# Shaping a nanobody for the TonB C-terminal region

How can flexible loops grip a surface that mixes greasy side chains with charged ones, and helix with strand? That is the problem posed by this site on the C-terminal region of a Chitinophaga TonB protein. All structures and binding outcomes here are computed, not measured.

Target: MNVFTQVDHMPEYPGGKAALAKFLVKNFRYPEQEQFQATFFCRFVIDTTGKVIAAGILNKSLAEWSPAERALVNAVTKMPKWKPGSCAGKVVPVLFVLPLRL

Starting nanobody: QVQLQESGGGLVQAGGSLRLSCAASGSTFFIDLRGWYRQAPGKQRELLASITRGGSTNYADSVKDRFTISRDNAKNTVYLQINSLKPEDTAVYYCNSRLGVLPGVTLDYWGQGTQVTVSS

The two are predicted to dock like this:
């Protein structure tokens, strides 16, 4: 699958970035009461139907994920369908990197 | 969802003190800025004090030496100690939690407000 990183129109979460932020606040669940002041980079693909696939942590294999990173990936996989990205008038799968401040 | 629950308001004589509390429920993992505001009748809502997750504080000049903001991160609760109260401090006091979840996006959550009335 040919996944794009630069397109004319990036995928859009339904309701925009504010709605995405609210979704993450609602759906991120981590059992330990830990406080980090760090940015985590969650990556995923929005396919041509708007489905979230291939979610993970940027530049890490599954074996390297912390419990917090696993919880972030779990939250991201629960996202509804996005508006897919497009390039030159064609819907294409797009890699999205989502920085999250914990 | 983040919900804010305020307590500690009421009627107090001039020169008195109150301690306002604001407990937050919901996600505690995202970076937040907590604040106290007030709004008197016929006036705009004004920021009184704010405090970061790490404990750095900021105060409005009008209350700088009389009000103290603090937080207990384990209880997800923020306090405002309001001392040497004057009749002009009479207002509805609101707490706020501002979450910076994503770059360029902030989410604001507000309490319902608590009345502070200072009699002369």
């Amino acid at each position: 699958m040919n996944v794009f990183t630069q397109v004319d129109h990036m995928p859009e979460y339904p309701g925009g970035k504010a709605a995405l932020a609210k979704f993450l606040v609602k759906n991120f669940r981590y059992p330990e009461q830990e406080q980090f002041q760090a940015t985590f980079f969650c990556r995923f693909v929005i396919d041509t139907t708007g489905k979230v696939i291939a979610a993970g942590i940027l530049n890490k294999s599954l074996a390297e994920w912390s419990p917090a990173e696993r919880a972030l990936v779990n939250a991201v996989t629960k996202m509804p369908k996005w508006k897919p990205g497009s390039c030159a008038g064609k819907v294409v799968p797009v890699l999205f990197v989502l920085p999250l401040r914990l | 969802q983040v919900q804010l629950q305020e307590s500690g308001g009421g009627l107090v004589q001039a020169g008195g003190s109150l301690r306002l509390s604001c407990a937050a429920s919901g996600s505690t993992f995202f970076i937040d800025l907590r604040g106290w505001y007030r709004q008197a009748p016929g006036k705009q809502r004004e920021l009184l004090a704010s405090i970061t997750r790490g404990g750095s504080t900021n105060y409005a000049d009008s209350v700088k030496d009389r009000f103290t903001i603090s937080r207990d991160n384990a209880k997800n609760t923020v306090y405002l100690q309001i001392n040497s109260l004057k009749p002009e401090d009479t207002a509805v006091y609101y707490c706020n939690s501002r979450l910076g979840v994503l770059p360029g996006v902030t989410l604001d959550y507000w309490g319902q407000g608590t009345q502070v009335t200072v009699s002369s």

Numbering is sequential along each chain, not by antibody convention, and all edits are in the binder. Initially, its CDR1 loop sets F29 and F30 against target F28 and its neighbors, while CDR3 spans the target's helix around A21 and strand from L98 to R101.

## The three loops

Is the interaction with the target likely to be reinforced by I31L, R53P and V101A?

Prediction: No, likely severely undermined. Binder V101 originally contacts target A21 and L24 and shares a backbone hydrogen bond with target R101, while binder I31 and R53 only graze the surface. The mutant has no reliable pose, and no single edit can be blamed.

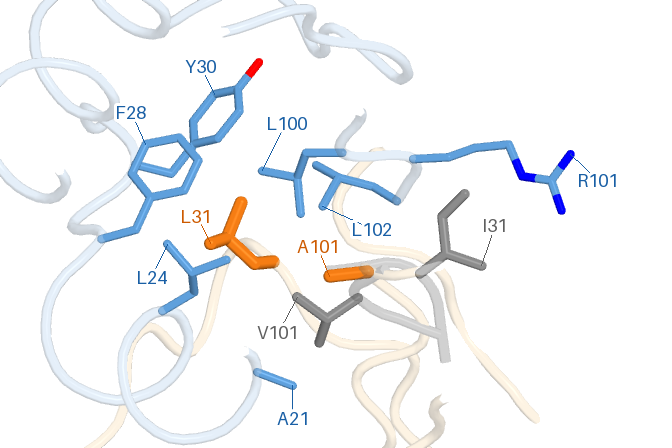
V101A and I31L near target A21, L24, R101 and L102, with old side chains gray, new ones orange and target residues blue. Throughout, dashed lines are the polar contacts of just the one model drawn; the text goes by what most predictions agree on, which may be fewer bonds.

What does R53P alone mean for target engagement?

Prediction: Probably weaker engagement. This CDR2 arginine only brushes target Q35 and Q37, yet proline leaves the binder's placement uncertain. Such faint contacts do not explain the loss.

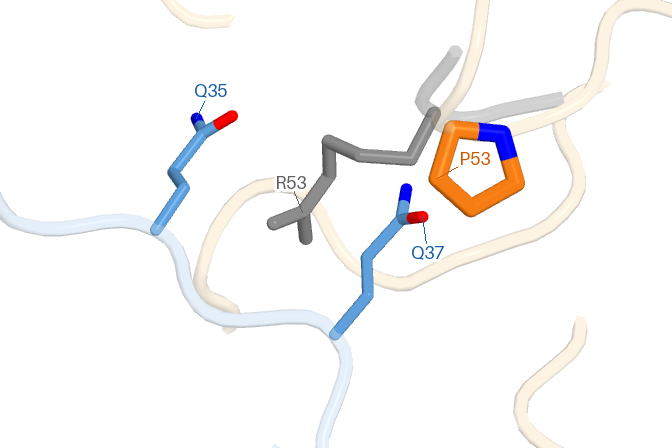
R53P laid onto the earlier pose, beside target Q35 and Q37.

Is the D32Y, R34M, R53P mutant a stronger binder than the best design so far?

Prediction: No, it is expected to be much weaker. Neither D32 nor R34 in CDR1 steadily touches the target, but no convincing complex forms. The drop exceeds that of R53P alone, suggesting that one or both CDR1 edits add a cost here.

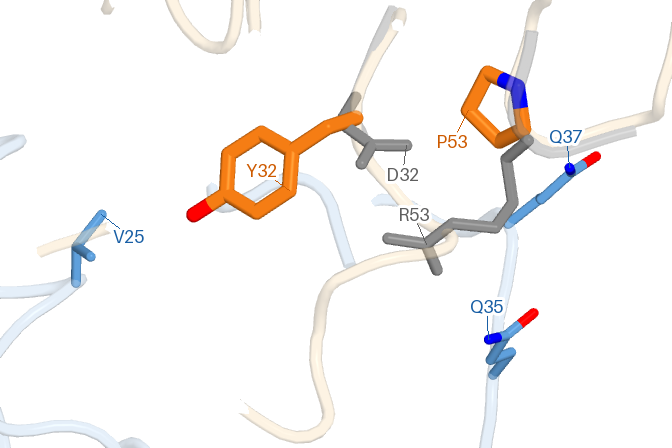
R53P and D32Y laid onto the earlier pose, with target V25, Q35 and Q37.

Are G54F, L99F and V101A likely to reinforce the interaction?

Prediction: Yes, likely reinforced. In CDR3, F99 reaches target A21 as well as the V25 that leucine touches, plausibly because its ring covers more helix. Binder A101 gives up valine's packing but keeps the backbone hydrogen bond, and F54 in CDR2 skims target L102. Elsewhere, binder F29 gains target F40, binder F30 trades target V25 for L100, and binder R53 gains target L102. The edits share the credit and all carry forward.

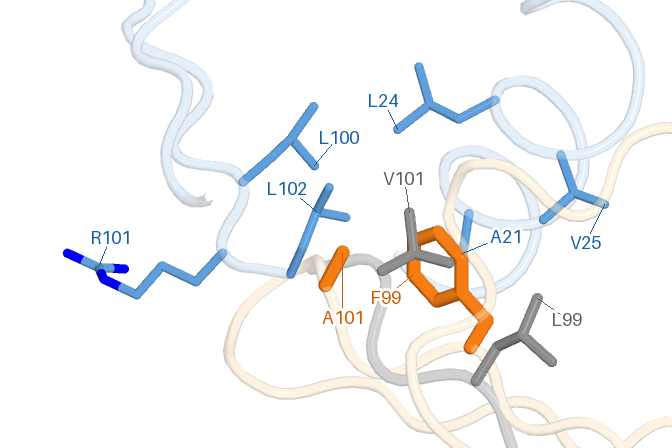
V101A and L99F with target A21, L24, V25 and R101.

## Around the helix and the aromatic residues

How do F30Q, P103S and L107F affect target engagement?

Prediction: Probably far weaker engagement. Binder F30 lies against target L24, F28, L100 and L102. In CDR3, P103 meets target P99 and hydrogen-bonds through its backbone to target K17, while L107 rests on target A21 and K22. The mutant cannot be placed reliably, perhaps partly because polar glutamine suits that greasy cluster poorly.

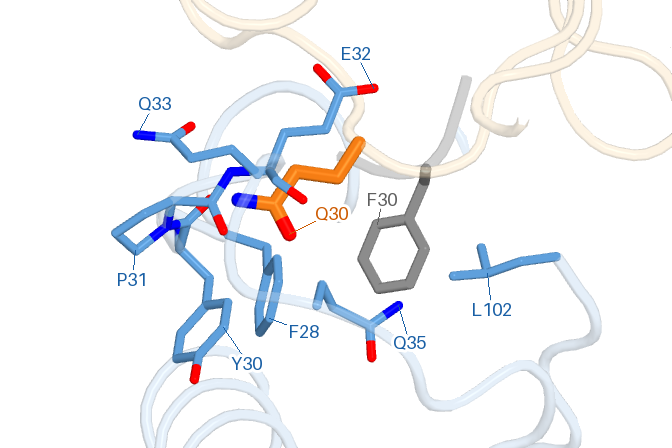
F30Q laid onto the earlier pose, near target F28, Y30 and L102.

Does the D32Y, L33A, F99R mutant bind more strongly than the best design so far?

Prediction: No, modelled binding is far weaker. Beforehand, binder D32 touches target L102, binder L33 has no steady partner, and binder F99 covers target A21 and V25. Afterward, no dependable pose remains. Charged arginine may be unwelcome on that nonpolar patch, though it is not tested alone.

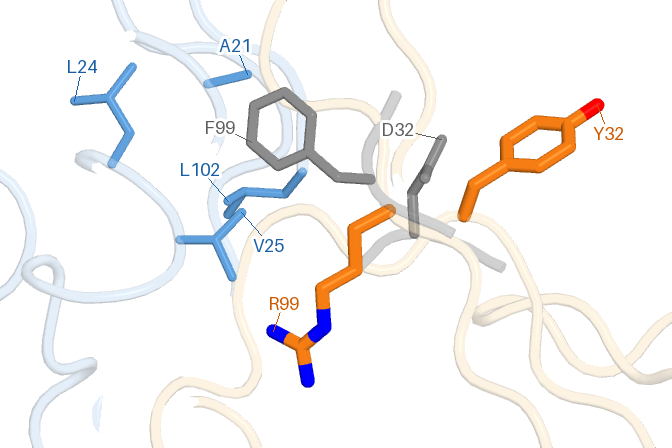
F99R and D32Y with target A21, V25 and L102.

Is the interaction likely to be reinforced by F29L, A101T and L107F?

Prediction: No, likely greatly undermined. The edits shrink binder F29, which spans target F28, Y30, Q35, F40 and L102, add a branched side chain beside target R101, and put a ring where leucine meets the helix. Any of these could account for the unresolved pose.

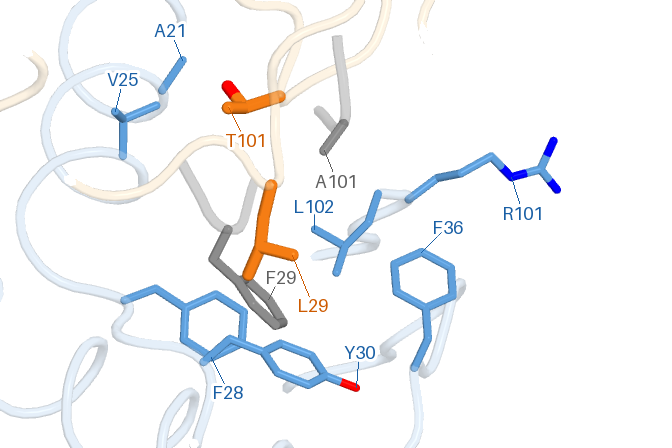
F29L and A101T with target F28, Y30, R101 and L102.

What is the consequence of D32Y, R53P and F54G for target engagement?

Prediction: Probably stronger engagement. The pose shifts, and binder Y32 lies on target V25, whereas aspartate meets target L102. Binder P53 exchanges arginine's salt bridge to target E32 and contact with target L102 for packing on target F36, which the restored glycine grazes. Binder I31 gains target V25 and L102, and binder A101 also gains target L102, while binder F29 and F30 shed some contacts.

All three edits carry forward. R53P hurts the starting design, so its value appears to depend on the surrounding sequence and pose.

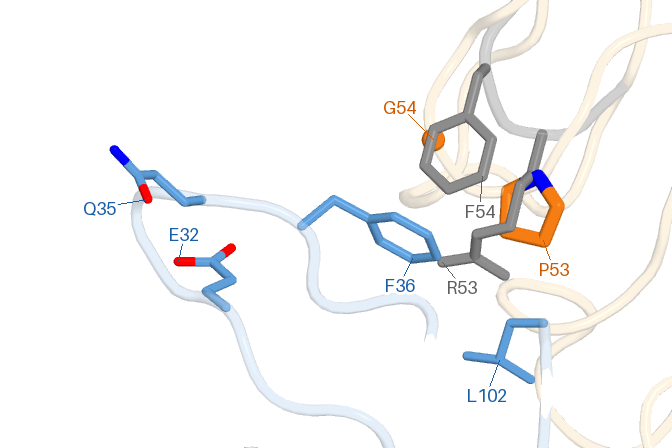
R53P and F54G with target E32, F36 and L102.

## CDR3 between helix and strand

Is the P53S, L102S, L107V mutant a stronger binder than the best design so far?

Prediction: No, it is computed to be much weaker. Binder L102 nestles among target L20, A21, L24, L98 and L100, a hydrophobic pocket that small, polar serine probably cannot fill. The other edits alter residues touching target F36 and the helix, so the lack of a clear pose may have several causes.

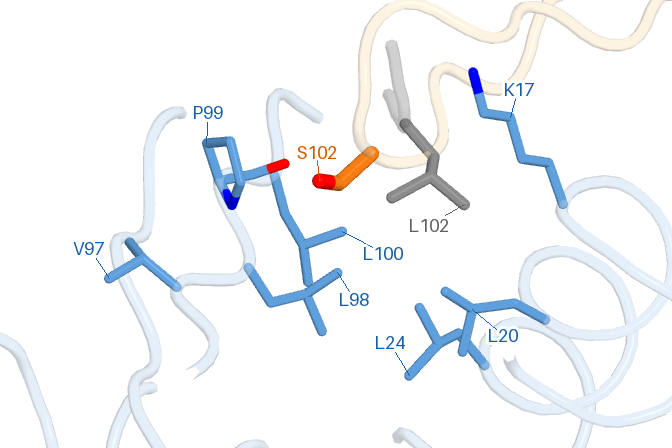
L102S with target L20, L24, L98 and L100.

Are F99M, A101I and V105Q likely to reinforce the interaction?

Prediction: No, likely badly undermined. Binder F99 covers target A21 and V25, binder A101 fits against target L100 and L102, and binder V105 meets target K17, A18 and A21. The mutant has no trustworthy pose. One possibility is that isoleucine crowds the backbone pairing with target R101.

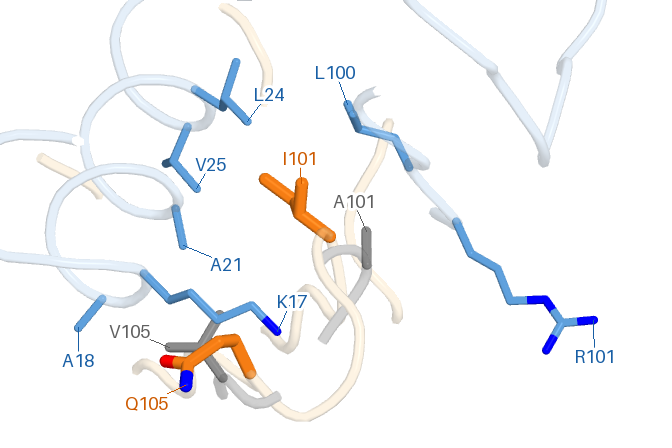
A101I and V105Q with target K17, A21, L100 and R101.

What happens to target engagement with G54L, L102P and P103I?

Prediction: Probably much weaker engagement. The binder loses its pocket-filling leucine and the proline resting on target P99, and gains bulk near target F36. Moving a proline along CDR3 could also bend the loop differently, though the pose is too uncertain to tell.

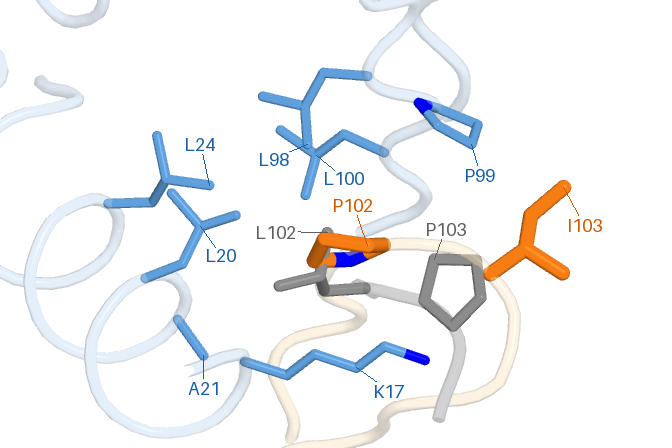
L102P and P103I with target L20, L24, L98 and P99.

Does the F99M, A101I, V105E mutant bind more strongly than the best design so far?

Prediction: No, expected binding is far weaker. Glutamate could in principle pair with target K17, which binder V105 touches, but no settled complex emerges. Both this and the glutamine mutant contain F99M and A101I, so binder position 105 cannot be judged separately.

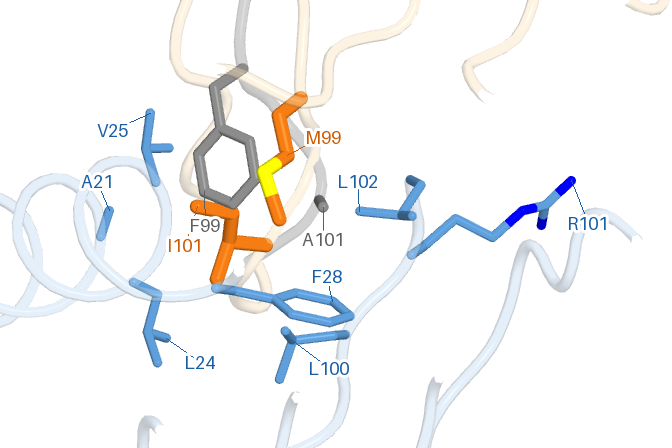
A101I and F99M with target A21, V25, L100 and R101.

## CDR1 and the interface margins

Is the interaction likely to be reinforced by I31L?

Prediction: Yes, likely reinforced. In CDR1, leucine keeps isoleucine's contacts with target Y30 and L102 and swaps target V25 for F28. Branching farther from the backbone may fit these aromatic rings better. The gain belongs to this edit alone, and it carries forward.

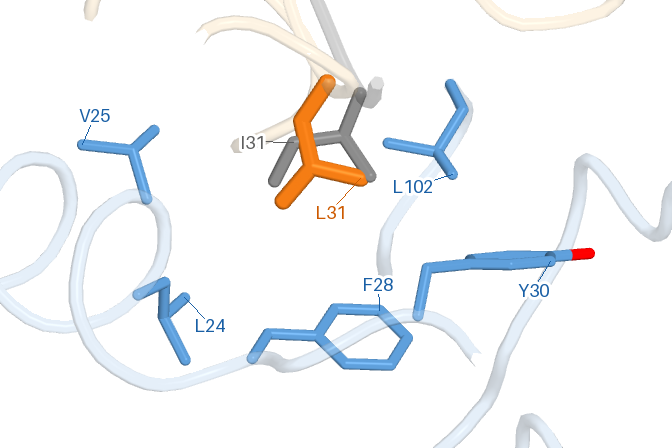
I31L with target V25, F28, Y30 and L102.

What is the consequence of G104Y for target engagement?

Prediction: Probably far weaker engagement. Glycine and tyrosine alike only brush target K17, so contacts do not explain the drop. CDR3 may need glycine's backbone freedom here.

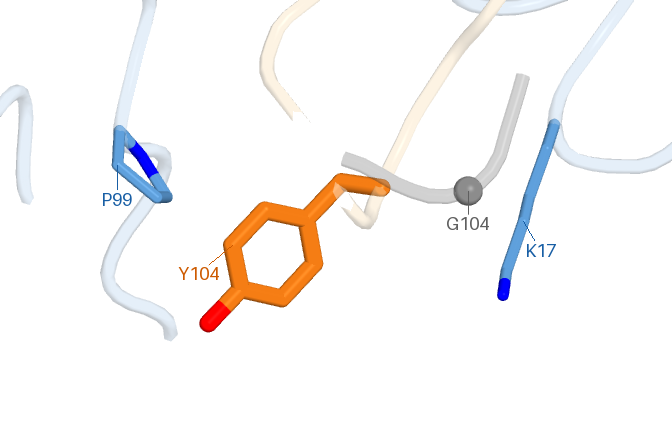
G104Y beside target K17 and P99.

Is the R34M, R98K, G104Y mutant a stronger binder than the best design so far?

Prediction: No, it is modelled as much weaker. Neither binder R34 nor R98, in CDR3, steadily touches the target, and the mutant lacks a credible pose. G104Y is costly by itself, so the effect of R98K stays unknown.

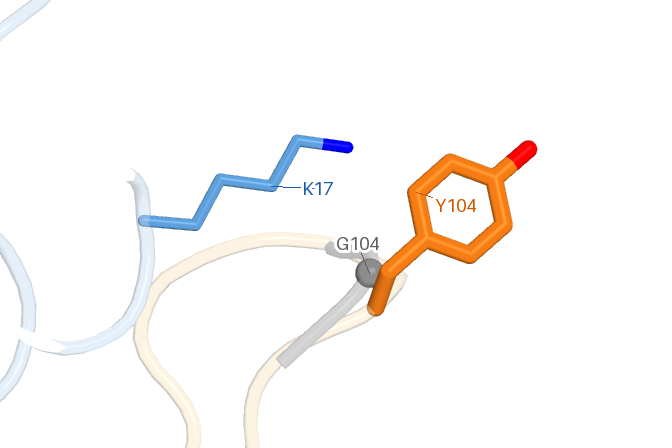
G104Y beside target K17.

Is R34M alone likely to reinforce the interaction?

Prediction: No, likely sharply undermined. Neither side chain holds a target contact, yet binder L31 loses target Y30 and binder L102 loses target L24. The arginine may therefore support the binding loops indirectly.

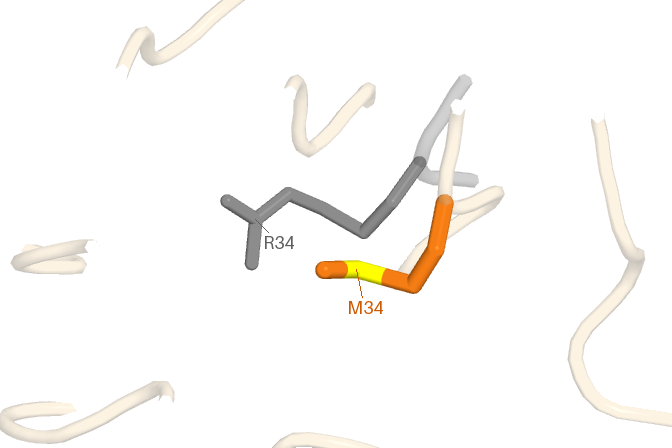
R34M, with no target residue close enough to be drawn.

## The whole interface

The best design overall carries I31L, D32Y, R53P, L99F and V101A. Its interface is modelled with confidence, and it is predicted to bind far better than the start.

Final nanobody: QVQLQESGGGLVQAGGSLRLSCAASGSTFFLYLRGWYRQAPGKQRELLASITPGGSTNYADSVKDRFTISRDNAKNTVYLQINSLKPEDTAVYYCNSRFGALPGVTLDYWGQGTQVTVSS

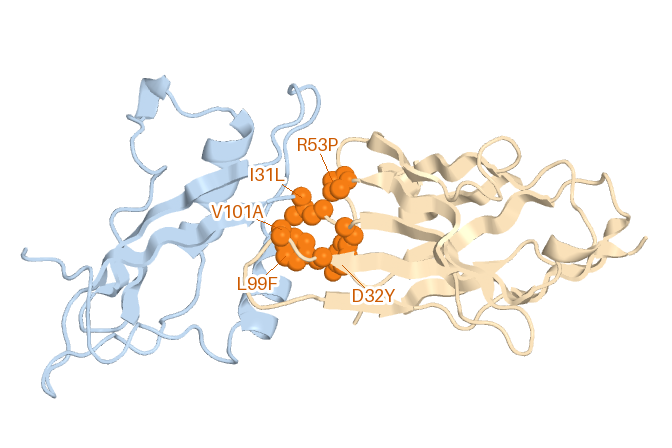
The final complex, with the target pale blue, the binder pale orange and side chains that differ from the start as orange spheres.

The predictions favor a largely hydrophobic CDR3. Binder L102 fills the pocket between helix and strand, aromatic F99 and aliphatic V105 and L107 cover the helix, and P103 meets target P99. A small alanine at binder position 101 accommodates the backbone bond to target R101.

In the other loops, they favor rings and leucine: binder F30 against target Y30 and F36, binder L31 against target F28, Y30 and L102, binder Y32 on target V25, and binder P53 on target F36. The last two are supported only in combination with other edits.

The clearest edits to avoid are G104Y and R34M, each costly alone despite little or no direct contact. Less certainly, since the evidence comes from combined edits, the predictions disfavor polar or charged side chains at binder positions 30, 99, 102 and 105, and threonine or isoleucine at 101.